# Substitutions in an antibody against a DUF3509 protein

The target is a DUF3509 domain-containing protein from Pseudomonadaceae, possibly one domain of a longer chain. Its site is mostly helical, with leucines interspersed among charged side chains.

Target sequence: MTLTPDDIARLFELYLPDHACGVTRQEDGAFTLQFTHRSRHDVLTVPGLAASQLASAGLIKRLSLGLAEEFAAAARSHLAFRLA

Starting antibody Fv: VH: QVQLVQSGAEVKKPGASVKVSCKASGYTFTDYIMHWVRQAPGQGLEWIGYINNKLNIIYYNQKFKNRVTMTRDTSTSTAYMELSRLRSEDTAVYYCARSDLGILRADDGLDIWGQGTTLTVSS VL: DIQMTQSPSSLSASVGDRVTITCKASQSLSYSGYNFLNWYQQKPGKAPKLLIYAASTLQSGVPSRFSGSGSGTDFTLTISPVQAEDFATYYCQQSYDDPSTFGAGTKLELK

The two are predicted to dock like this:
């Protein structure tokens, strides 16, 4: 079963509800993911993902877990910078 | 009370089809993924696939891809699995089981299981 | 597909014993510090019951005599002390990749 870019975006938004997700195909066939925080509006871009890395809902759930950790780390850095 | 109640035992001939139902109660059906797992007599567990009840996104184990169809009805909180072109080796107990949709520290264990549906395929 | 190898296939124990069941994956089940490995108990004629998820997290309502450990490819379920109600078959399951796969099971029998 092949997920569409819309399926991929909907799955990421399901697992990461505080972010809007845009999915764009690159000219080489890889995907770029763009996550925009819904209240803070900061943006994280993940370029160069192969179609095989996004091939199933299970893979997207696993990636979402890792991204949630990265988003939390980035938020801590922004907060620490502002308070310093 | 959270539970999954499956349809009753089935006896089928080779070449026929079977459709097993799994009715959920006690929780929000669309917050979970429904999995199907089977167990042949005296054997271990074999994963068939899952359906995301909210988004209707489905993954079939490639072993069953051309013979299995998973559907769900959100209005009745019921998931279905249909297996076609039955063979004697499809004789097994078929289970539905849920996992959480949410992102919970790799929390994808199958925490609630149906009682199982026995399928016998014999000529 | 990820192969899951459980050992032993069966073992005998007495009430009060400490038992250890192992599960080995054909590739790492770890990602971002999380382990995608679950343990189940199944009694004859019954559906499996989730004991442990994420390799080491005890499911709600499961007695603390059950514990899980391991990371990467090697995982262990420990029962200490074994109680009469623990004689059953135990399965590991990887949820790292689709398709998900189970170990072949370990039958724990009364000595």
């Amino acid at each position: 079963m092949t997920l569409t870019p819309d399926d991929i975006a909907r799955l990421f938004e399901l697992y990461l509800p505080d972010h809007a997700c845009g999915v764009t195909r690159q000219e080489d066939g890889a995907f770029t993911l763009q996550f925009t925080h819904r209240s803070r509006h900061d943006v994280l871009t993940v370029p160069g993902l192969a179609a095989s890395q996004l091939a199933s809902a299970g893979l997207i759930k696993r990636l979402s877990l890792g991204l949630a950790e990265e988003f939390a780390a980035a938020a801590r850095s922004h907060l620490a910078f502002r308070l310093a | 009370q959270v539970q999954l109640v499956q349809s009753g035992a089935e006896v089928k001939k080779p070449g026929a089809s079977v459709k097993v139902s799994c009715k959920a109660s006690g929780y929000t059906f669309t917050d979970y993924i429904m999995h199907w797992v089977r167990q042949a007599p005296g054997q271990g567990l074999e994963w068939i696939g899952y359906i995301n009840n909210k988004l209707n996104i489905i993954y079939y184990n490639q072993k069953f891809k051309n013979r299995v169809t998973m559907t769900r009805d959100t209005s009745t909180s019921t998931a279905y699995m249909e297996l076609s072109r039955l063979r004697s080796e499809d004789t097994a107990v078929y289970y539905c089981a849920r996992s959480d949709l949410g992102i919970l520290r790799a929390d994808d264990g199958l925490d609630i299981w149906g009682q199982g549906t026995t399928l016998t395929v014999s000529s | 597909d990820i192969q899951m190898t459980q050992s032993p296939s069966s073992l005998s124990a007495s009430v009060g014993d400490r038992v250890t069941i192992t599960c080995k994956a054909s590739q790492s089940l770890s990602y971002s510090g999380y382990n995608f490995l679950n343990w189940y108990q199944q009694k004859p004629g019954k559906a499996p019951k989730l004991l442990i998820y994420a390799a080491s997290t005890l499911q709600s309502g499961v007695p603390s005599r059950f514990s899980g450990s391991g990371s990467g490819t090697d995982f262990t379920l420990t029962i200490s002390p074994v109680q009469a109600e623990d004689f059953a078959t135990y399965y590991c399951q990887q949820s790292y990749d689709d398709p998900s796969t189970f170990g072949a099971g370990t039958k724990l029998e009364l000595k």

None of these antibodies has been made or assayed, so all structures and binding effects are predictions. Residues are numbered sequentially along each chain, not by an antibody scheme. Each step modifies the reference, the best design so far, and is compared with it.

## Step 1: heavy-chain aspartate in place of Ile57, serine in place of Asp100, valine in place of Ile103

Heavy-chain Ile57, in CDR-H2, rests against target Asp7 and Leu11. In CDR-H3, the Asp100 backbone hydrogen-bonds to target Lys61, and Ile103 meets target Ser64 and Leu65.

Computed binding goes down sharply, and no reliable pose emerges. Repulsion between the new aspartate and target Asp7 may contribute.

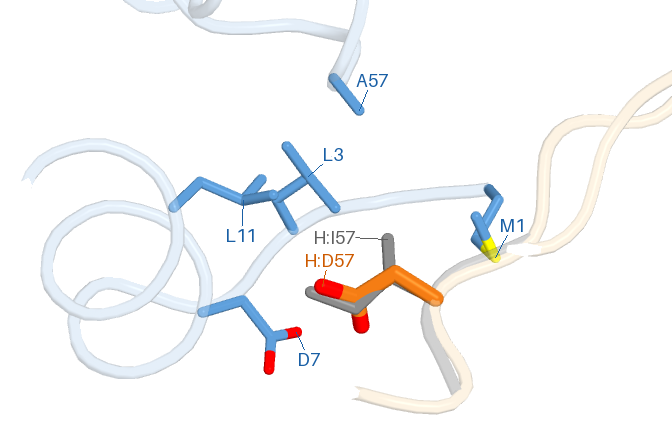
Aspartate (orange) in place of heavy-chain Ile57 (gray), overlaid on the reference pose near target Asp7 and Leu11 (blue). These views use one predicted model apiece and draw its polar contacts as dashes; the description keeps to bonds found in a majority of the models.

## Step 2: threonine in place of both heavy-chain Ile58 and light-chain Tyr34

Heavy-chain Ile58, in CDR-H2, only grazes target Met1. Light-chain Tyr34, in CDR-L1, lies against target Leu65 and hydrogen-bonds to Glu69.

The variant ranks lower. Its placement is uncertain, but threonine is probably too short to reproduce both tyrosine contacts.

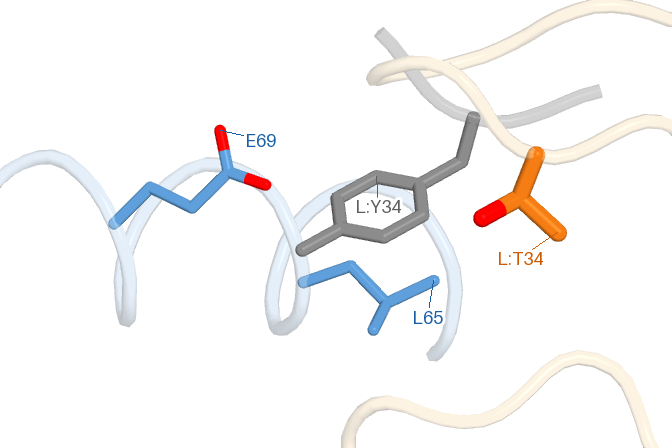
Threonine in place of light-chain Tyr34, with target Leu65 and Glu69.

## Step 3: valine in place of heavy-chain Ile103; light-chain aspartate in place of Tyr31, threonine in place of Asp98

Heavy-chain Ile103 contacts target Ser64 and Leu65. Light-chain Tyr31 (CDR-L1) covers target Arg62 and Leu63, while light-chain Asp98 (CDR-L3) hydrogen-bonds to target Ser56 and the Gly58 backbone.

Predicted binding is far weaker, with no dependable structure. Lost packing and lost hydrogen bonds are both plausible causes.

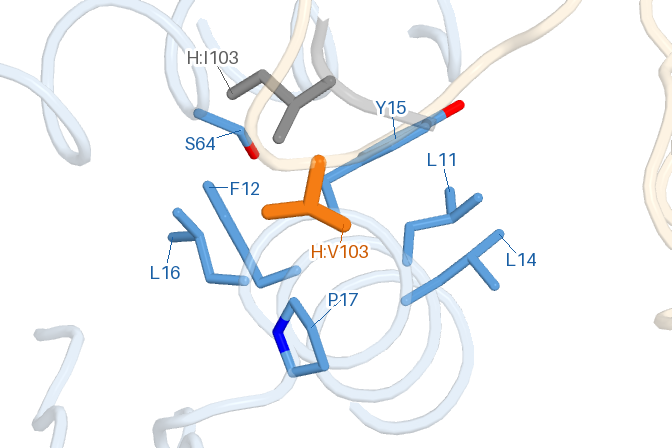
Valine in place of heavy-chain Ile103, overlaid on the reference pose near target Tyr15 and Ser64.

## Step 4: heavy-chain aspartate in place of Leu55, tryptophan in place of Ile57

Both CDR-H2 residues lean on target Leu11, with the leucine also reaching target Arg10 and the isoleucine target Asp7.

The pair is predicted to diminish binding greatly. The new contacts are unresolved, but a charge and a bulky ring may fit poorly around target Leu11.

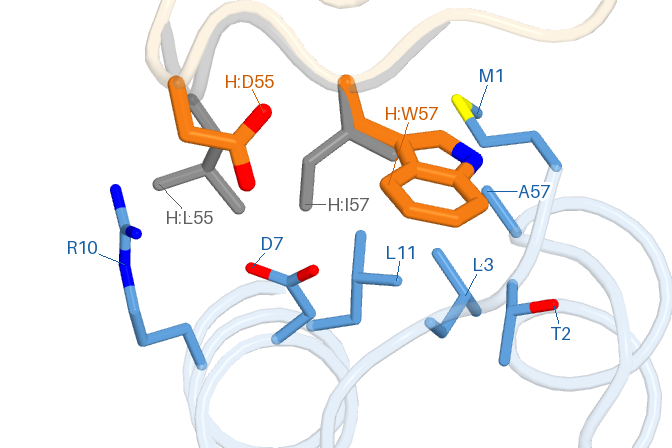
Heavy-chain aspartate in place of Leu55 and tryptophan in place of Ile57, overlaid on the reference pose near target Asp7, Arg10 and Leu11.

## Step 5: phenylalanine in place of heavy-chain Leu101, arginine in place of light-chain Tyr31

Heavy-chain Leu101, in CDR-H3, touches target Leu14, and light-chain Tyr31 sits against target Arg62 and Leu63.

This design ranks far lower and cannot be placed with confidence. Arginine may repel target Arg62, and phenylalanine could crowd target Leu14.

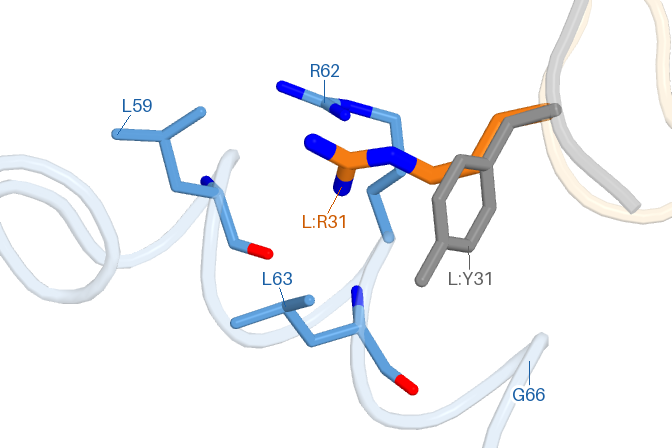
Arginine in place of light-chain Tyr31, overlaid on the reference pose near target Arg62 and Leu63.

## Step 6: heavy-chain valine in place of Ile33, leucine in place of Ile57, serine in place of Ala106

Ile33 of CDR-H1 brushes target Tyr15, and Ala106 of CDR-H3 brushes target Leu65. Heavy-chain Ile57 has firmer contact, with target Asp7 and Leu11.

Computed binding goes down. The substitutions are conservative, and there is no trustworthy pose to explain the loss.

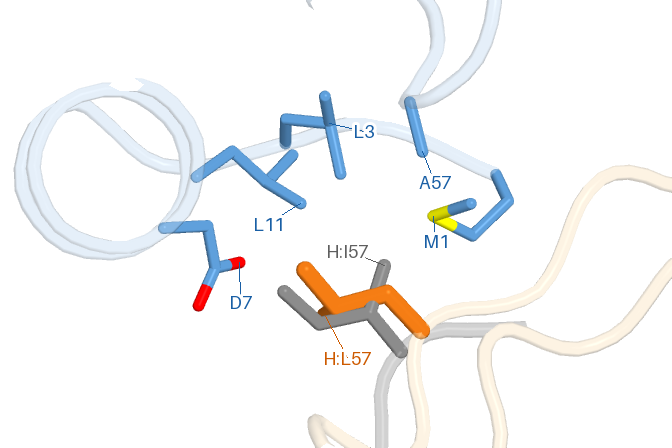
Leucine in place of heavy-chain Ile57, with target Asp7 and Leu11.

## Step 7: heavy-chain threonine in place of Tyr50, glutamate in place of Asp100, methionine in place of Ile103

Tyr50 of CDR-H2 rests on target Ala57 and hydrogen-bonds to the backbone there and at Gly58. In CDR-H3, Asp100 engages target Lys61, and Ile103 target Ser64 and Leu65.

Predicted binding is weaker, and the geometry is unclear. Threonine probably cannot reach the backbone as tyrosine does.

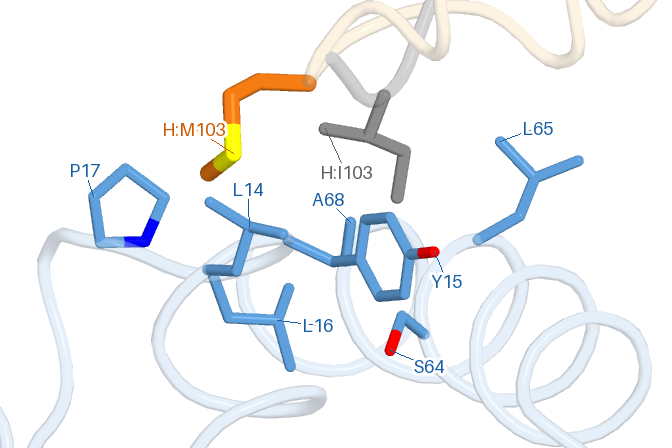
Methionine in place of heavy-chain Ile103, overlaid on the reference pose near target Tyr15, Ser64 and Leu65.

## Step 8: heavy-chain lysine in place of Arg105, asparagine in place of Asp107; glutamate in place of light-chain Asp97

In CDR-H3, Arg105 has no lasting target contact, and Asp107 just reaches target Lys61. Asp97 of CDR-L3 forms a salt bridge with target Arg62.

Computed binding goes up, and all three substitutions enter the reference. The glutamate gives up the salt bridge and only skims target Leu59. The other two positions remain peripheral, while heavy-chain Leu55 gains a backbone hydrogen bond to target Arg10. These contacts do not clearly explain the gain.

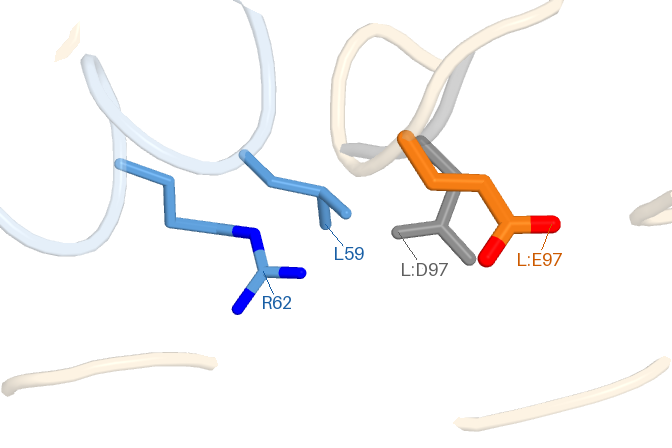
Glutamate in place of light-chain Asp97, with target Leu59 and Arg62.

## Step 9: valine in place of heavy-chain Ala106; light-chain aspartate in place of Tyr31, glutamine in place of Ser32

Heavy-chain Ala106 lightly touches target Leu65. In CDR-L1, Tyr31 covers target Arg62 and Leu63, and its neighbour Ser32 grazes target Gly66 and Glu69.

The result ranks far below the new reference and lacks a credible pose. Aspartate could attract target Arg62, but probably cannot replace the ring's broad surface.

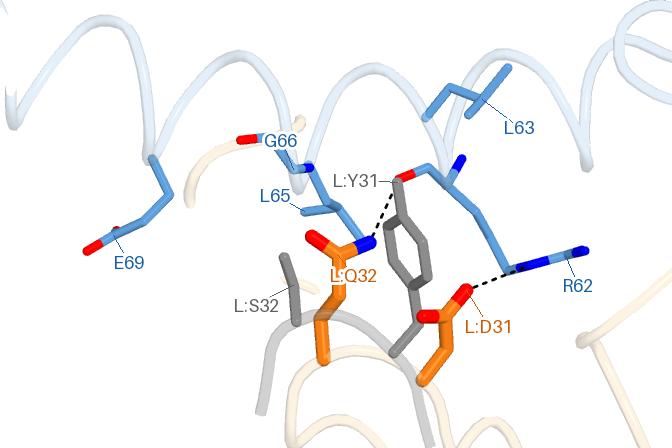
Light-chain aspartate in place of Tyr31 and glutamine in place of Ser32, with target Arg62, Leu63, Gly66 and Glu69.

## Step 10: heavy-chain asparagine in place of Asp31, glutamate in place of Ile33

In CDR-H1, Asp31 makes no persistent target contact, and Ile33 only brushes target Tyr15.

Together the substitutions are predicted to boost binding, and this design becomes the reference. Contacts at both positions are unchanged, and heavy-chain Leu55 loses its hydrogen bond to target Arg10. The contacts offer no explanation, though glutamate might attract target Lys61 from a distance.

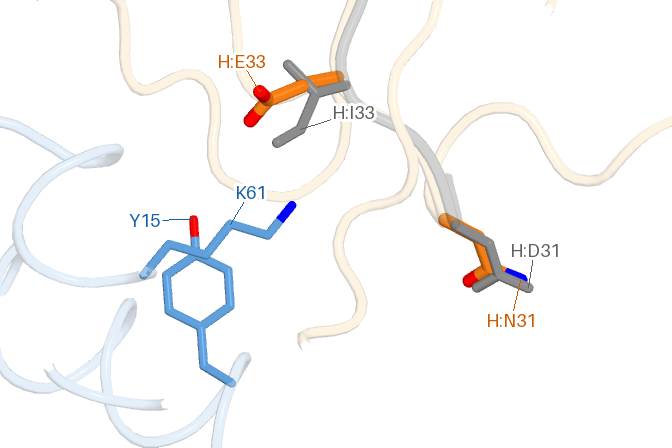
Heavy-chain asparagine in place of Asp31 and glutamate in place of Ile33, with target Tyr15 and Lys61.

## Step 11: glutamate in place of heavy-chain Asp100, arginine in place of light-chain Tyr31

Heavy-chain Asp100 bonds through its backbone to target Lys61. Light-chain Tyr31 now spans target Arg62, Leu63 and Gly66.

Predicted binding is much weaker. Glutamate preserves the backbone bond, but arginine contacts only target Arg62. Reduced packing and adjacent positive charges are likely costs, although glutamate may share the blame.

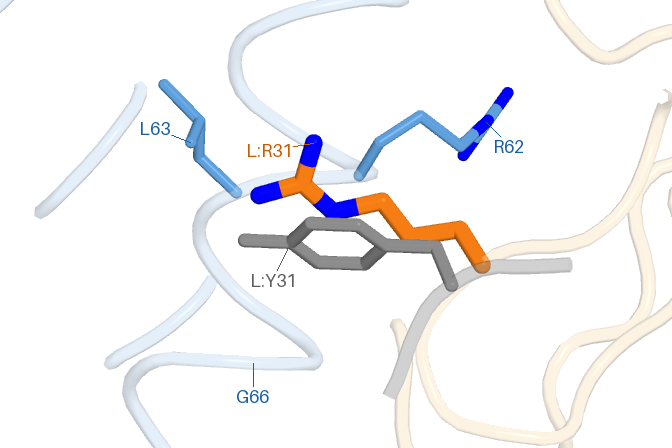
Arginine in place of light-chain Tyr31, with target Arg62, Leu63 and Gly66.

## Step 12: heavy-chain phenylalanine in place of Tyr50, tryptophan in place of Lys54

In CDR-H2, Tyr50 hydrogen-bonds to the target backbone at Ala57 and Gly58, while the lysine lies along target Leu14.

Computed binding goes down steeply, leaving no reliable pose. Phenylalanine lacks the hydroxyl for those bonds, a plausible cause that cannot be separated from tryptophan's bulk.

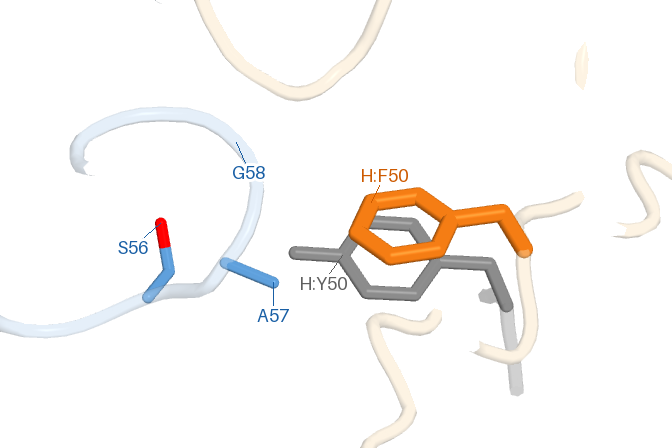
Phenylalanine in place of heavy-chain Tyr50, with target Ser56, Ala57 and Gly58.

## Step 13: glutamate in place of heavy-chain Asp100, leucine in place of light-chain Ser32

Heavy-chain Asp100 has its backbone bond to target Lys61, and light-chain Ser32 skims target Gly66 and Glu69.

The variant ranks much lower. Leucine settles against target Gly66, while glutamate retains only faint contact with target Lys61. Since the bond survives glutamate in step 11, leucine's bulk may be shifting the antibody.

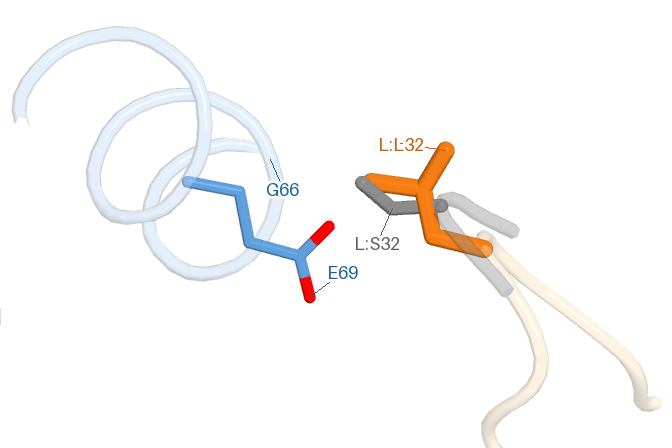
Leucine in place of light-chain Ser32, with target Gly66 and Glu69.

## Step 14: heavy-chain isoleucine in place of Tyr59, threonine in place of Ser99, valine in place of Ile103

Tyr59 of CDR-H2 rests on target Ser56, and Ser99 of CDR-H3 grazes target Lys61. Heavy-chain Ile103 now nestles among target Tyr15, Lys61 and Ser64.

These substitutions are predicted to diminish binding severely. The pose is uncertain, but shrinking two packing residues may leave gaps.

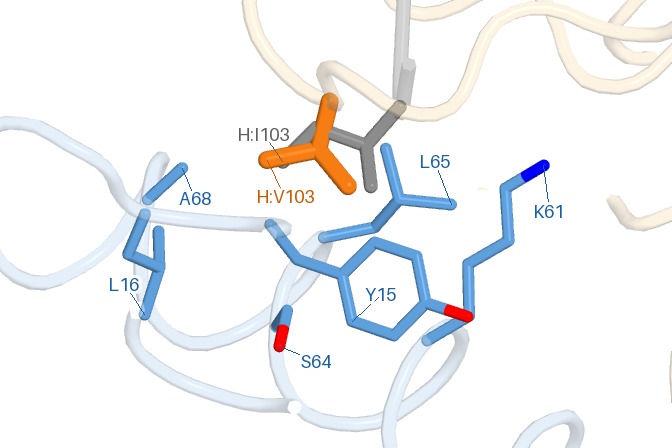
Valine in place of heavy-chain Ile103, with target Tyr15, Lys61 and Ser64.

## Step 15: valine in place of heavy-chain Ile103; light-chain arginine in place of Tyr31, leucine in place of Tyr34

Heavy-chain Ile103 meets target Tyr15, Lys61 and Ser64. Light-chain Tyr31 covers target Arg62, Leu63 and Gly66, and light-chain Tyr34 engages target Leu65 and Glu69.

Predicted binding is far weaker. Valine keeps only target Tyr15, and arginine merely brushes target Gln53, Arg62 and Leu63. Leucine holds target Leu65 but loses the Glu69 hydrogen bond. The thinner interface probably accounts for the drop.

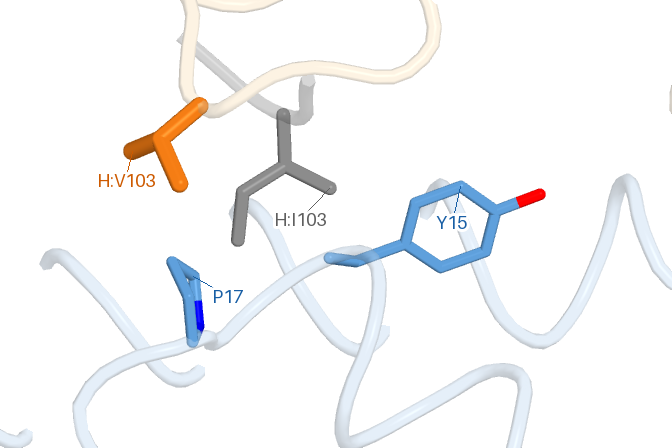
Valine in place of heavy-chain Ile103 near target Tyr15 and Pro17, with the reference overlaid on the new pose.

## Step 16: phenylalanine in place of both heavy-chain Leu55 and light-chain Ser32; serine in place of light-chain Asp98

Heavy-chain Leu55 contacts target Arg10, Leu11 and Leu14. Light-chain Ser32 just reaches target Gly66 and Glu69, and light-chain Asp98 hydrogen-bonds to target Ser56 and Gly58.

The design ranks far lower, with its contacts unresolved. The rings may crowd the helices, and serine may be too short for aspartate's bonds.

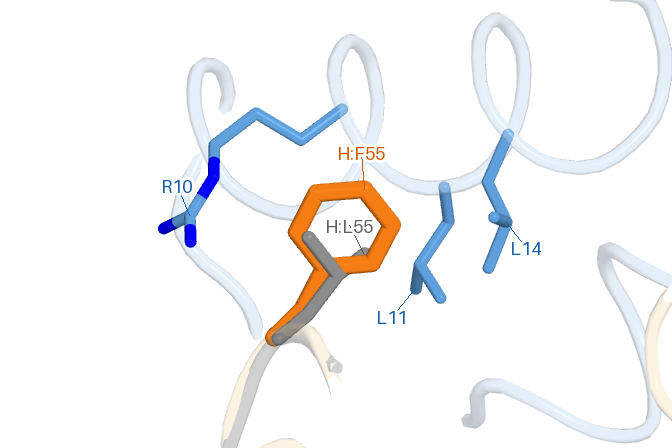
Phenylalanine in place of heavy-chain Leu55, overlaid on the reference pose near target Arg10, Leu11 and Leu14.

## Step 17: leucine in place of heavy-chain Ile103, glutamine in place of light-chain Pro99

Heavy-chain Ile103 touches target Tyr15, Lys61 and Ser64. Pro99 of CDR-L3 has no consistent target contact.

Computed binding goes down. Leucine keeps those contacts and adds target Leu65, and glutamine remains unengaged. However, heavy-chain Tyr50 loses its hold on target Ala57 and Gly58. Either substitution might cause this indirectly, through altered branching or a looser loop.

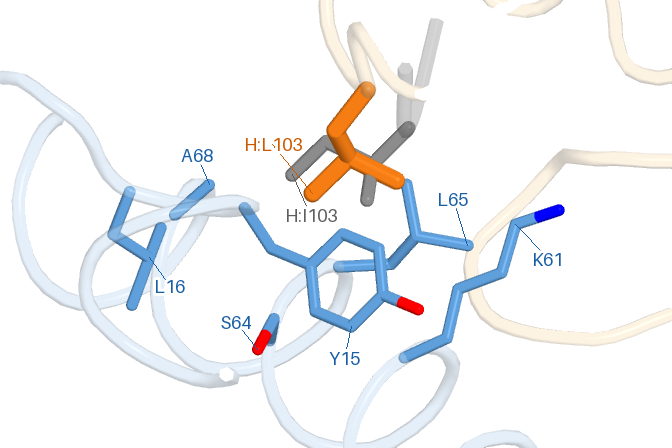
Leucine in place of heavy-chain Ile103, with target Tyr15, Lys61, Ser64 and Leu65.

## The final design

The best design comes from step 10. Its heavy chain has asparagine in place of Asp31 and Asp107, glutamate in place of Ile33, and lysine in place of Arg105. Its light chain has glutamate in place of Asp97. It ranks far higher than the start, and its interface is predicted with moderate confidence.

Final sequence: VH: QVQLVQSGAEVKKPGASVKVSCKASGYTFTNYEMHWVRQAPGQGLEWIGYINNKLNIIYYNQKFKNRVTMTRDTSTSTAYMELSRLRSEDTAVYYCARSDLGILKANDGLDIWGQGTTLTVSS VL: DIQMTQSPSSLSASVGDRVTITCKASQSLSYSGYNFLNWYQQKPGKAPKLLIYAASTLQSGVPSRFSGSGSGTDFTLTISPVQAEDFATYYCQQSYEDPSTFGAGTKLELK

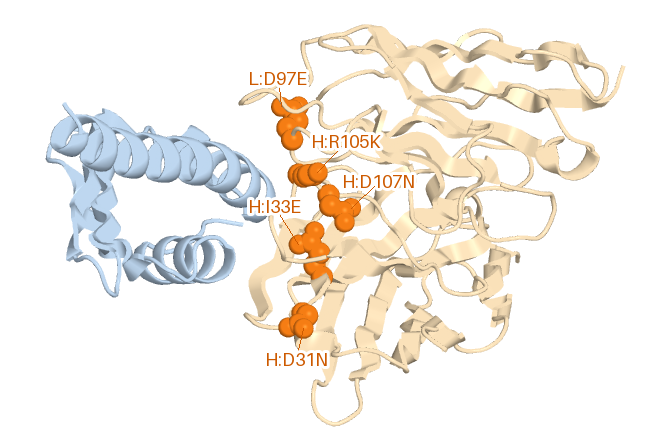
The final complex, with the target pale blue, the antibody pale orange and the substituted side chains as orange spheres.

## What this target wants from a binder

Every step combines substitutions, so preferences at single positions are inferences.

The predictions favor aliphatic side chains at heavy-chain Leu55, Ile57, Leu101 and Ile103, against target Leu11, Leu14 and Tyr15. They favor keeping the aromatic surface of light-chain Tyr31, Tyr34, Phe36 and Tyr96 around target Arg62 and Leu65, though the last two rings are never varied.

Heavy-chain Tyr50 and light-chain Asp98 supply the hydroxyl and carboxylate that hold target Ser56 through Gly58. In the final model, target Lys61 has backbone hydrogen bonds with heavy-chain Asp100 and Gly102 and a salt bridge with heavy-chain Asp108.

The predictions disfavor designs with either charge in place of light-chain Tyr31, extra bulk at light-chain Ser32, or even close substitutes for heavy-chain Tyr50, Asp100 and Ile103. They favor leaving this core intact and adjusting polar and charged groups at its edge.